# Nanobody design against acyl carrier protein

Target, acyl carrier protein: MGIEEERYDANLDRVKKIVCDRLELDEDEVTLTSLFHEEHGSDSLQSIEILAALEADFDIEIDQSQLPRMVNVKGVYEVVAETIGW

Starting nanobody, numbered sequentially along the chain: QVQLQESGGGLVQPGGSLRLSCAASGFIALFVIESWVRQAPGEGREWVSSIMKSKQGPYYADSVKGRFTIARDNVKNTLYLLMDSLKSDDTAVYYCAKNNVTSYHALDYIYWGQGTQVTVSS

Here is the predicted structure of the unmutated complex.
Amino acid sequence: MGIEEERYDANLDRVKKIVCDRLELDEDEVTLTSLFHEEHGSDSLQSIEILAALEADFDIEIDQSQLPRMVNVKGVYEVVAETIGW
Amino acid sequence: QVQLQESGGGLVQPGGSLRLSCAASGFIALFVIESWVRQAPGEGREWVSSIMKSKQGPYYADSVKGRFTIARDNVKNTLYLLMDSLKSDDTAVYYCAKNNVTSYHALDYIYWGQGTQVTVSS
């Protein structure tokens, strides 16, 4: 595995941990593409809470226009990665 | 414990306006998010708007942008939702919610109000 692939796995794992902690889900229950609302029962406010948790953990600002993308772990990762510059 | 109470709901005609209030009493906790959430009959809760303590401006659901305004009065410790150009689709029970969010979810808390009914009908 290349260095960039290992960095991707570590960053993804950190994002997944934050999301699963906020949704009170085991990481084994969640895939990259499983939808928070439809498959895991998240509510509308939890999207804002996840955004706030990511901002606190990574010390970043995420624009609210990104909320529609933050519907699964993959989408959240992409938003964070684009914001930080991974 | 913190207690939240909404008021200002009622029956209004389409195109009308209402101002909802959410008064907080009890121990003053640190909140980083203050929100309005609504629930129509037979549906799940729908986020409407939030203010985050450290953010530049408020956030709105697309369905209410340009019609609703969230505001906070720090002197009265009251959160407001100014609703203009009301539509039948806005009929719901409106709840205020206040919470913190930290790096350690186990230290987070959220408080909900009892809700206030808004009915928009011709």

All structures and binding outcomes here are computed predictions, not measurements.

## The CDR loops across the target's helices

Trial 1. The p.Lys53Val and p.Asp108Ser variant is predicted to bind less strongly than the starting design, which remains the incumbent. Lys53 in the binder's CDR2 has no lasting target contact, whereas Asp108 in CDR3 forms a salt bridge with target Arg22. The variant cannot be placed reliably on the target. Losing the charge pair is a plausible cause, but this trial does not separate the changes.

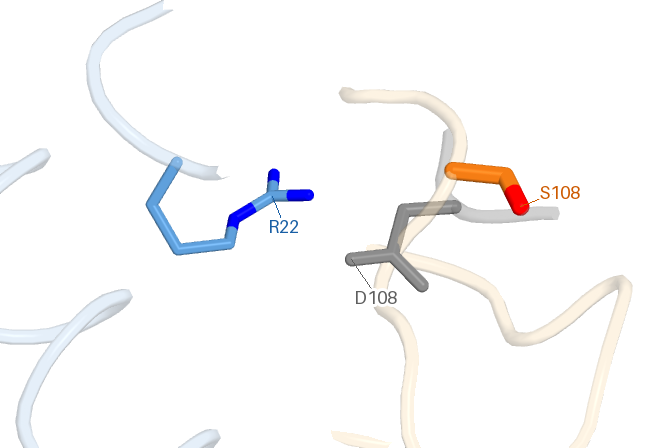
The p.Asp108Ser change beside target Arg22, with the old side chain in gray, the new one in orange and the target in blue. The close-ups each come from a single predicted structure, whose polar contacts are dashed; a bond that most other predictions lack is treated as absent in the text.

Trial 2. p.Ser50Asp, p.Met52Leu, p.Tyr59His and p.Asn99Arg — predicted call: worse. In the incumbent's CDR2, Ser50 grazes target Ile48, Met52 lies against target Leu51 and Ala52, and Tyr59 rests on target Gln64. Asn99 in CDR3 hydrogen-bonds to target Glu49. No dependable arrangement emerges for the variant. A carboxylate beside a hydrophobic residue may be costly, though any of the changes could be responsible.

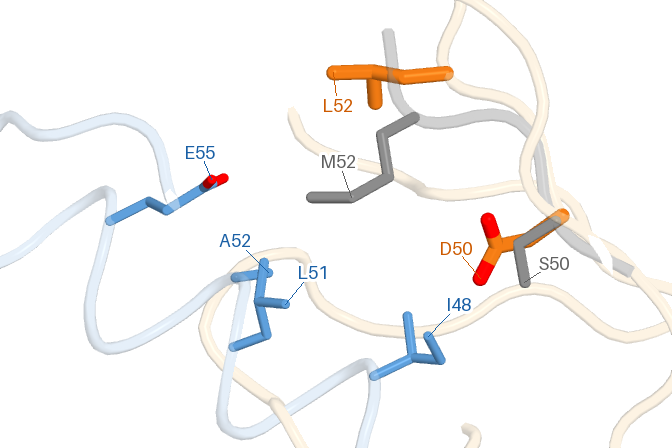
The p.Met52Leu and p.Ser50Asp changes, laid onto the incumbent's pose, with target Ile48, Leu51, Ala52 and Glu55.

Trial 3. After p.Ser35Lys and p.Ser103Val, the predicted affinity for the target is lower. Ser35 in CDR1 lightly touches target Leu45, and Ser103 in CDR3 brushes target Ala56 and Asp57. The variant's placement is uncertain. A long, charged lysine may fit poorly beside the leucine, but its effect is not isolated.

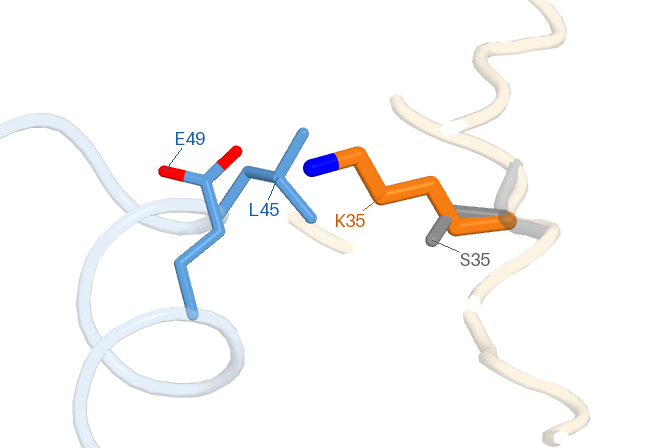
The p.Ser35Lys change, laid onto the incumbent's pose, with target Leu45 and Glu49.

Trial 4. Here p.Met52Asp, p.Tyr59Met, p.Thr102Asp and p.Ser103Ile are evaluated, and the result is predicted to be a looser binder than the incumbent. The changes replace the CDR2 side chains covering target Leu51, Ala52 and Gln64, along with binder Thr102, which has a backbone hydrogen bond with target Arg22, and its lightly engaged neighbor Ser103. The new contacts cannot be assigned. Trading methionine's nonpolar surface for a charge is one possible cost.

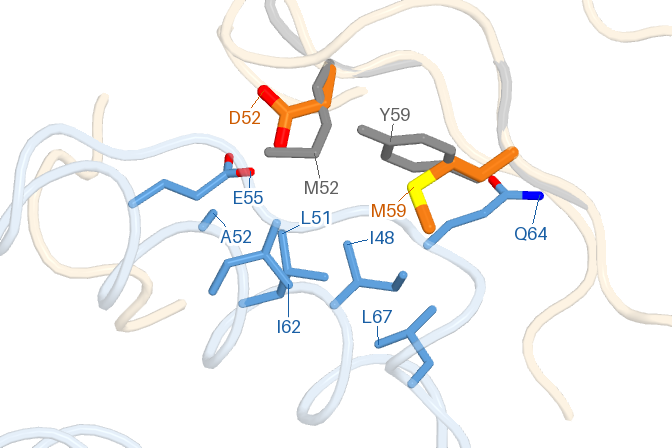
The p.Met52Asp and p.Tyr59Met changes on the incumbent's pose, with target residues including Leu51, Ala52 and Gln64.

Trial 5. The p.Ile33Leu, p.Tyr59Glu, p.Asp108Asn and p.Ile110Asp variant is expected to bind less strongly. Ile33 in CDR1 sits against target Ile48 and Glu49, and Ile110 in CDR3 just reaches target Leu45 and Glu49. The variant, which has no trustworthy pose, also gives up the ring on target Gln64 and the charge paired with target Arg22. Binder Asp110 might additionally repel target Glu49.

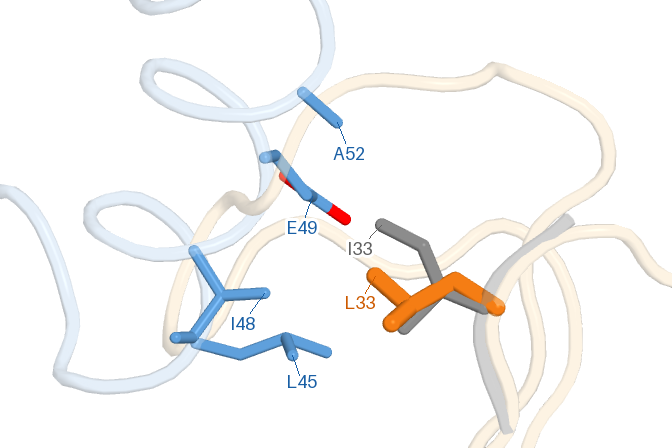
The p.Ile33Leu change on the incumbent's pose, with target Leu45, Ile48, Glu49 and Ala52.

## CDR3 and the target's charged residues

Trial 6. p.Asp108Ser alone — predicted call: worse. Serine cannot keep the salt bridge to target Arg22, and the nanobody no longer settles convincingly on the target. With the change isolated, it is reasonable to infer that the starting design relies on this charge pair.

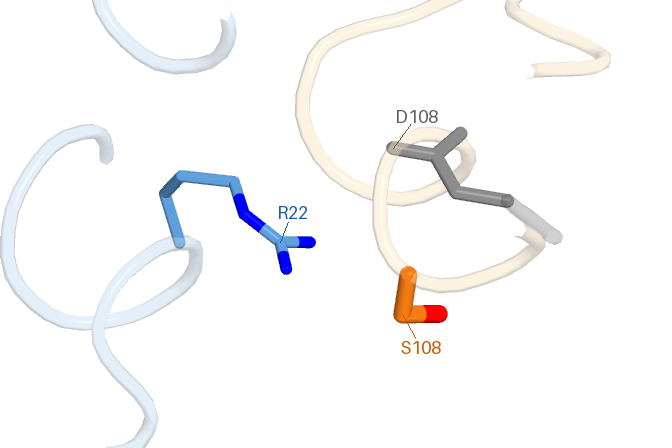
The p.Asp108Ser change with target Arg22.

Trial 7. After p.Lys55Asp and p.His105Gly, affinity is expected to be lower. Binder Lys55 in CDR2 forms a salt bridge with target Glu55, and His105 in CDR3 leans on target Arg22. Aspartate would set like charges against each other, and glycine has no side chain to pack. Either could explain why the variant has no clear position.

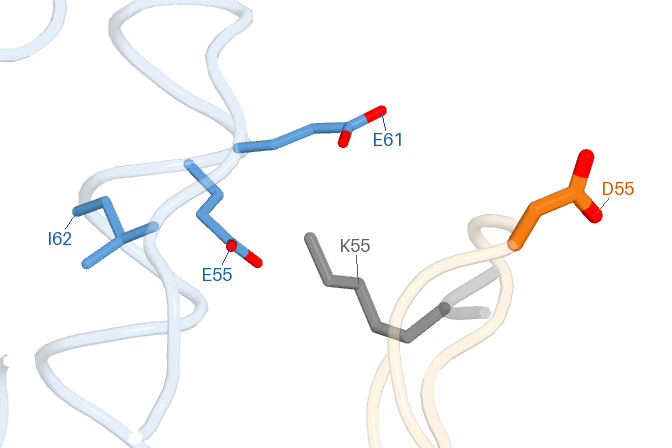
The p.Lys55Asp change with target Glu55, Glu61 and Ile62.

Trial 8. The change under evaluation is p.Tyr104Pro, and the resulting nanobody is modelled as a looser binder than the incumbent. Tyr104 in CDR3 only skims target Arg22, so its contact does little to explain why the variant cannot be placed. Proline restricts the backbone and may disfavor the loop shape this incumbent uses.

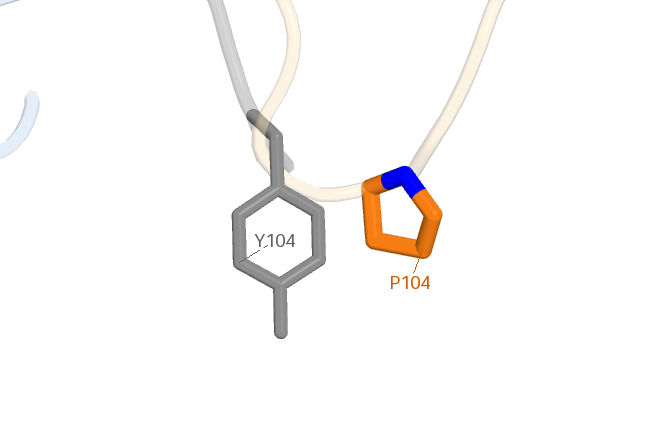
The p.Tyr104Pro change on the incumbent's pose, with no target residue close enough to draw.

Trial 9. The p.Val101Arg variant is predicted to bind less strongly. Val101 in CDR3 nestles against target Glu49, Ala52 and Ala53. Arginine could in principle pair with the glutamate, but no reliable complex results. Alanines let a partner come close to the helix, which likely suits a compact nonpolar side chain better than a long charged one.

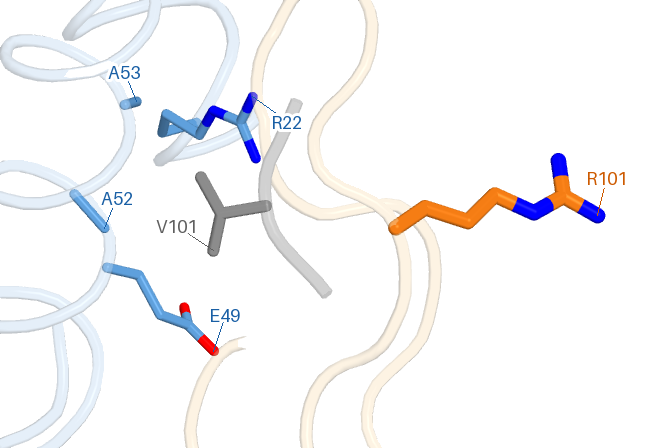
The p.Val101Arg change on the incumbent's pose, with target Arg22, Glu49, Ala52 and Ala53.

Trial 10. p.Lys55Gln, p.Leu107Arg, p.Asp108Ser and p.Ile110Arg — predicted call: better. The pose shifts. Where binder Ile110 made only glancing contact, Arg110 lies along target Leu45 and forms a salt bridge with target Glu49, despite the like charge of target Arg22 nearby. Arginine suits such a mixed patch, having a nonpolar stem and a charged tip. Binder Ser108 replaces the old salt bridge with hydrogen bonds to target Asp21 and Arg22. Binder Arg107 grazes target Asp21, where leucine had no steady partner, and binder Gln55 lets go of target Glu55.

Elsewhere, binder Val32 meets target Ala56, framework Val37 meets target Leu45, and framework Trp47 gains a backbone hydrogen bond with target Ser44, while binder Asn99 loses its bond to target Glu49. The new setting apparently accommodates Ser108, which was unfavorable alone, but no single change can take the credit. All four carry forward in the new incumbent.

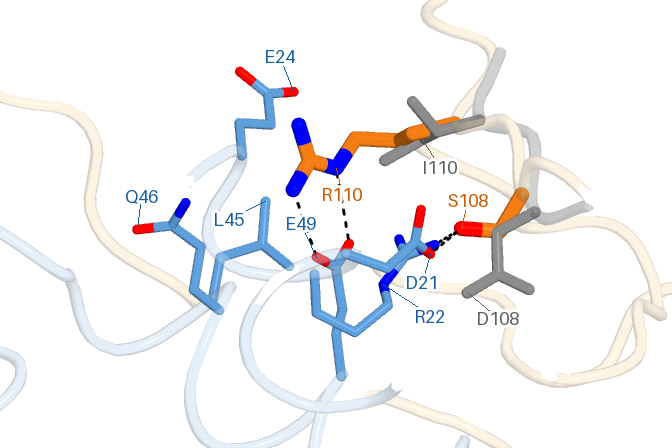
The p.Ile110Arg and p.Asp108Ser changes, with the old binder laid onto the new pose, near target Asp21, Arg22, Leu45 and Glu49.

Trial 11. After p.Phe31Arg and p.Tyr104Pro, the computed affinity is higher. Phe31 in CDR1 had no stable contact, whereas Arg31 rests on target Ala56 and hydrogen-bonds to its backbone. Binder Tyr104, which in the incumbent lies against target Arg14, Lys17 and Ile18, becomes a proline that only brushes target Asp21 and Arg22.

The pose moves again. Binder Tyr59 gains packing against target Leu51 and a hydrogen bond to target Glu55, and binder Asn99 bonds to target Arg22. Binder Val32, Met52 and Ser108 lose their respective links to target Ala56, Ile48 and Asp21. Arg31 may outweigh a cost of the proline, or the loop may accept proline better than it did in trial 8. Both changes join the incumbent.

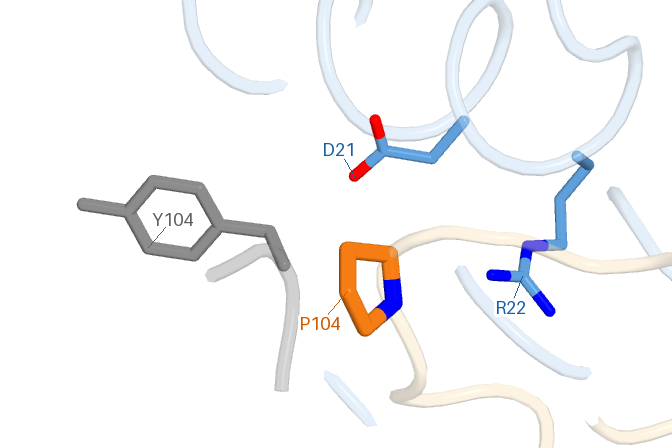
The p.Tyr104Pro change, with the old binder laid onto the new pose, near target Asp21 and Arg22.

## The target helix around Ala52 and the surrounding loops

Trial 12. With p.Val101Ser under evaluation, the result is predicted to be a far looser binder than the incumbent. Valine covers target Ala52 and Ala53, while serine merely grazes target Arg22. Binder Ser108 gains a hydrogen bond to that arginine, but binder Ser103 loses its backbone bond to it, and binder Ala106 loses both its packing there and its backbone bond with target Glu24. Together with trial 9, this suggests that the position needs to be both compact and hydrophobic.

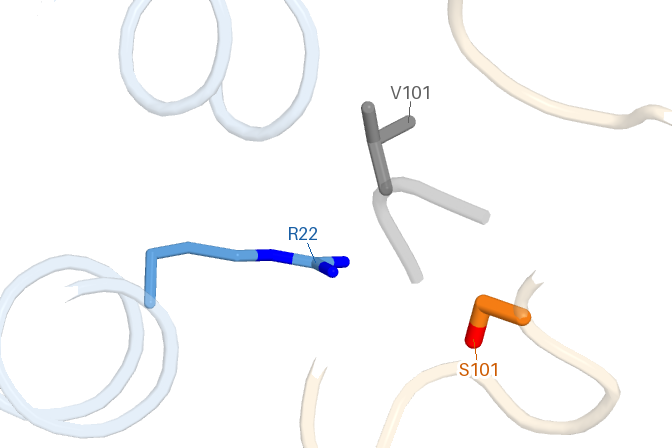
The p.Val101Ser change, with the old binder laid onto the new pose, near target Arg22.

Trial 13. The p.Met52His variant is expected to bind much less strongly. Binder Met52 rests on target Ala52, and with histidine no credible placement is found. A rigid, polar ring may be unable to follow the helix surface as flexible methionine does.

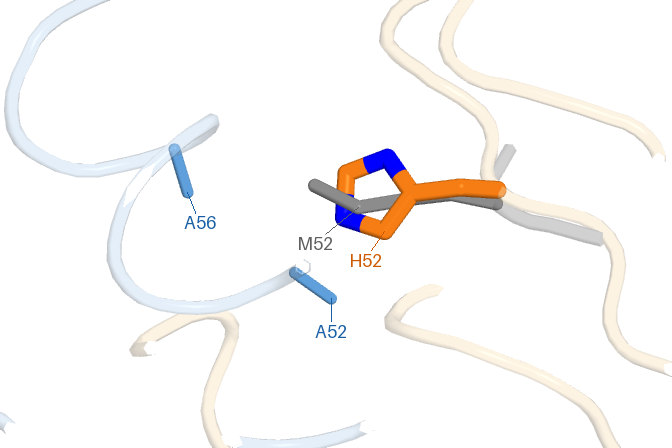
The p.Met52His change on the incumbent's pose, with target Ala52 and Ala56.

Trial 14. p.Glu34Leu — predicted call: far worse. Neither residue at this CDR1 position touches the target consistently, so direct contact does not explain the result. Binder Asn99 nevertheless loses its hydrogen bond to target Arg22, and binder Ala106 loses its packing on that arginine and its backbone bond with target Glu24. Glu34 may support the shape of CDR3 from within the nanobody.

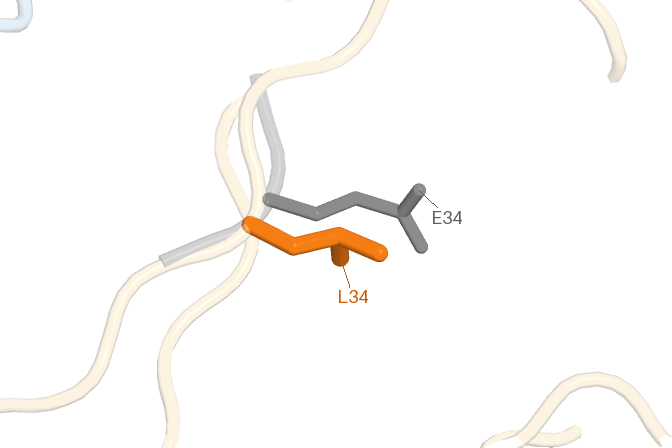
The p.Glu34Leu change, with no target residue close enough to draw.

Trial 15. After p.Ser50Ile, p.Met52His, p.Ser103Arg and p.Ala106Gly, the predicted affinity is much lower. In the incumbent, Ser50 skims target Ile48, Met52 covers target Ala52, and Ser103 and Ala106 hold target Arg22 and Glu24 through backbone bonds and packing. The variant's contacts are unresolved. Binder His52 was already very unfavorable alone, so little can be inferred about the other changes.

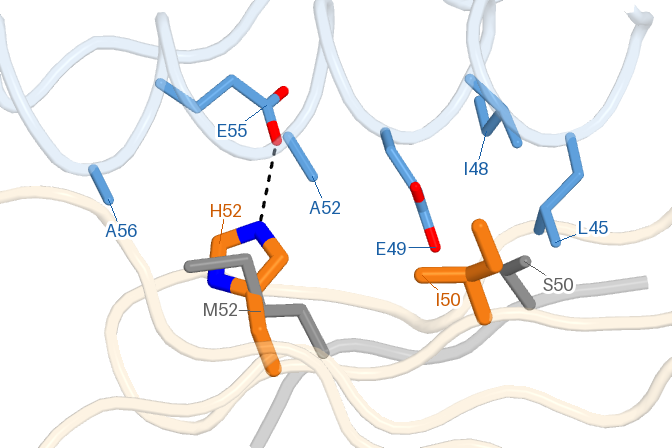
The p.Met52His and p.Ser50Ile changes, with target residues including Ile48, Ala52 and Ala56.

Trial 16. It is p.Ser35Asp that is evaluated, and the resulting nanobody is expected to bind far more loosely than the incumbent. Binder Ser35 makes only slight contact with target Leu45, yet the aspartate variant has no settled pose. Lysine here was also part of a losing variant, so this spot may lack room or solvent for a charge of either sign.

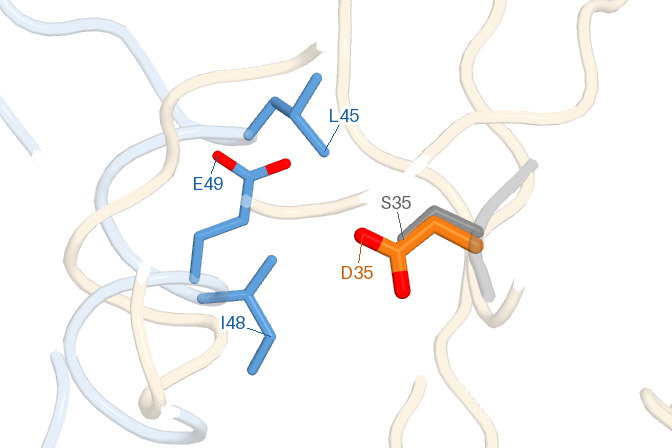
The p.Ser35Asp change on the incumbent's pose, with target Leu45, Ile48 and Glu49.

Trial 17. The p.Tyr109Lys variant is predicted to bind more strongly. Neither side chain at this CDR3 position keeps contact with the target, so the benefit is presumably indirect, through rearrangement of the loop. Binder Asn99 switches its hydrogen bond from target Arg22 to target Glu49, binder Asn100 bonds to the arginine instead, and binder Val101 extends onto target Ala56. Target Arg22 loses its backbone bond with binder Ser103 and its packing with binder Ala106. The change is kept.

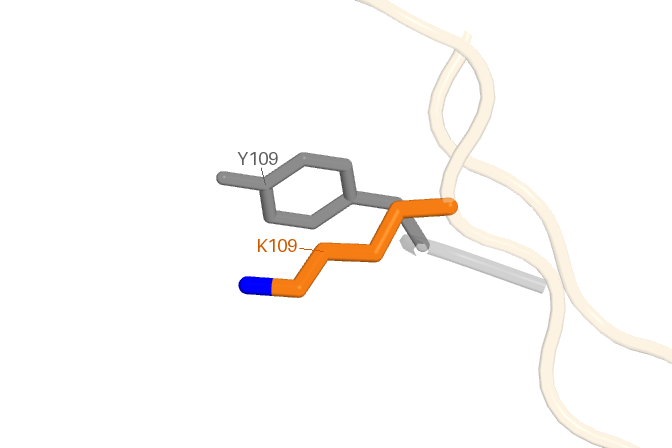
The p.Tyr109Lys change, with no target residue close enough to draw.

## The whole interface

The best design combines p.Phe31Arg, p.Lys55Gln, p.Tyr104Pro, p.Leu107Arg, p.Asp108Ser, p.Tyr109Lys and p.Ile110Arg. It is predicted to bind far better than the starting nanobody, with moderate confidence in the modelled interface.

Final sequence: QVQLQESGGGLVQPGGSLRLSCAASGFIALRVIESWVRQAPGEGREWVSSIMKSQQGPYYADSVKGRFTIARDNVKNTLYLLMDSLKSDDTAVYYCAKNNVTSPHARSKRYWGQGTQVTVSS

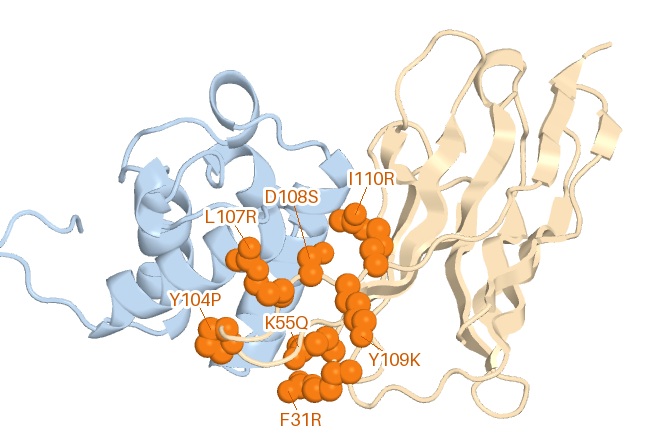
The final complex, with the target in pale blue, the binder in pale orange and side chains that differ from the start as orange spheres.

The predictions favor a nonpolar cover over the target helix from Leu45 to Ala56. Framework Val37, Trp47 and Trp112 gather around target Leu45, while binder Ile33, Met52 and Val101 meet at target Ala52. Binder Tyr59 packs against target Ile48, Leu51 and Gln64 and hydrogen-bonds to target Glu55. Single changes support a flexible hydrophobic side chain at binder position 52 and a compact one at 101.

Around that cover, the favored design supplies polar partners: Arg110 and Asn99 for target Glu49, Arg31 for the backbone of target Ala56, and Asn100 and the Ala106 backbone for target Arg22. Binder Glu34 and Lys109 are preferred even without steady target contact.

The predictions argue against charge at binder position 35, histidine at 52, arginine or serine at 101, and leucine at 34. Binder Ser108 and Pro104 call for caution, since each is unfavorable alone in the starting design and is carried forward only alongside other changes.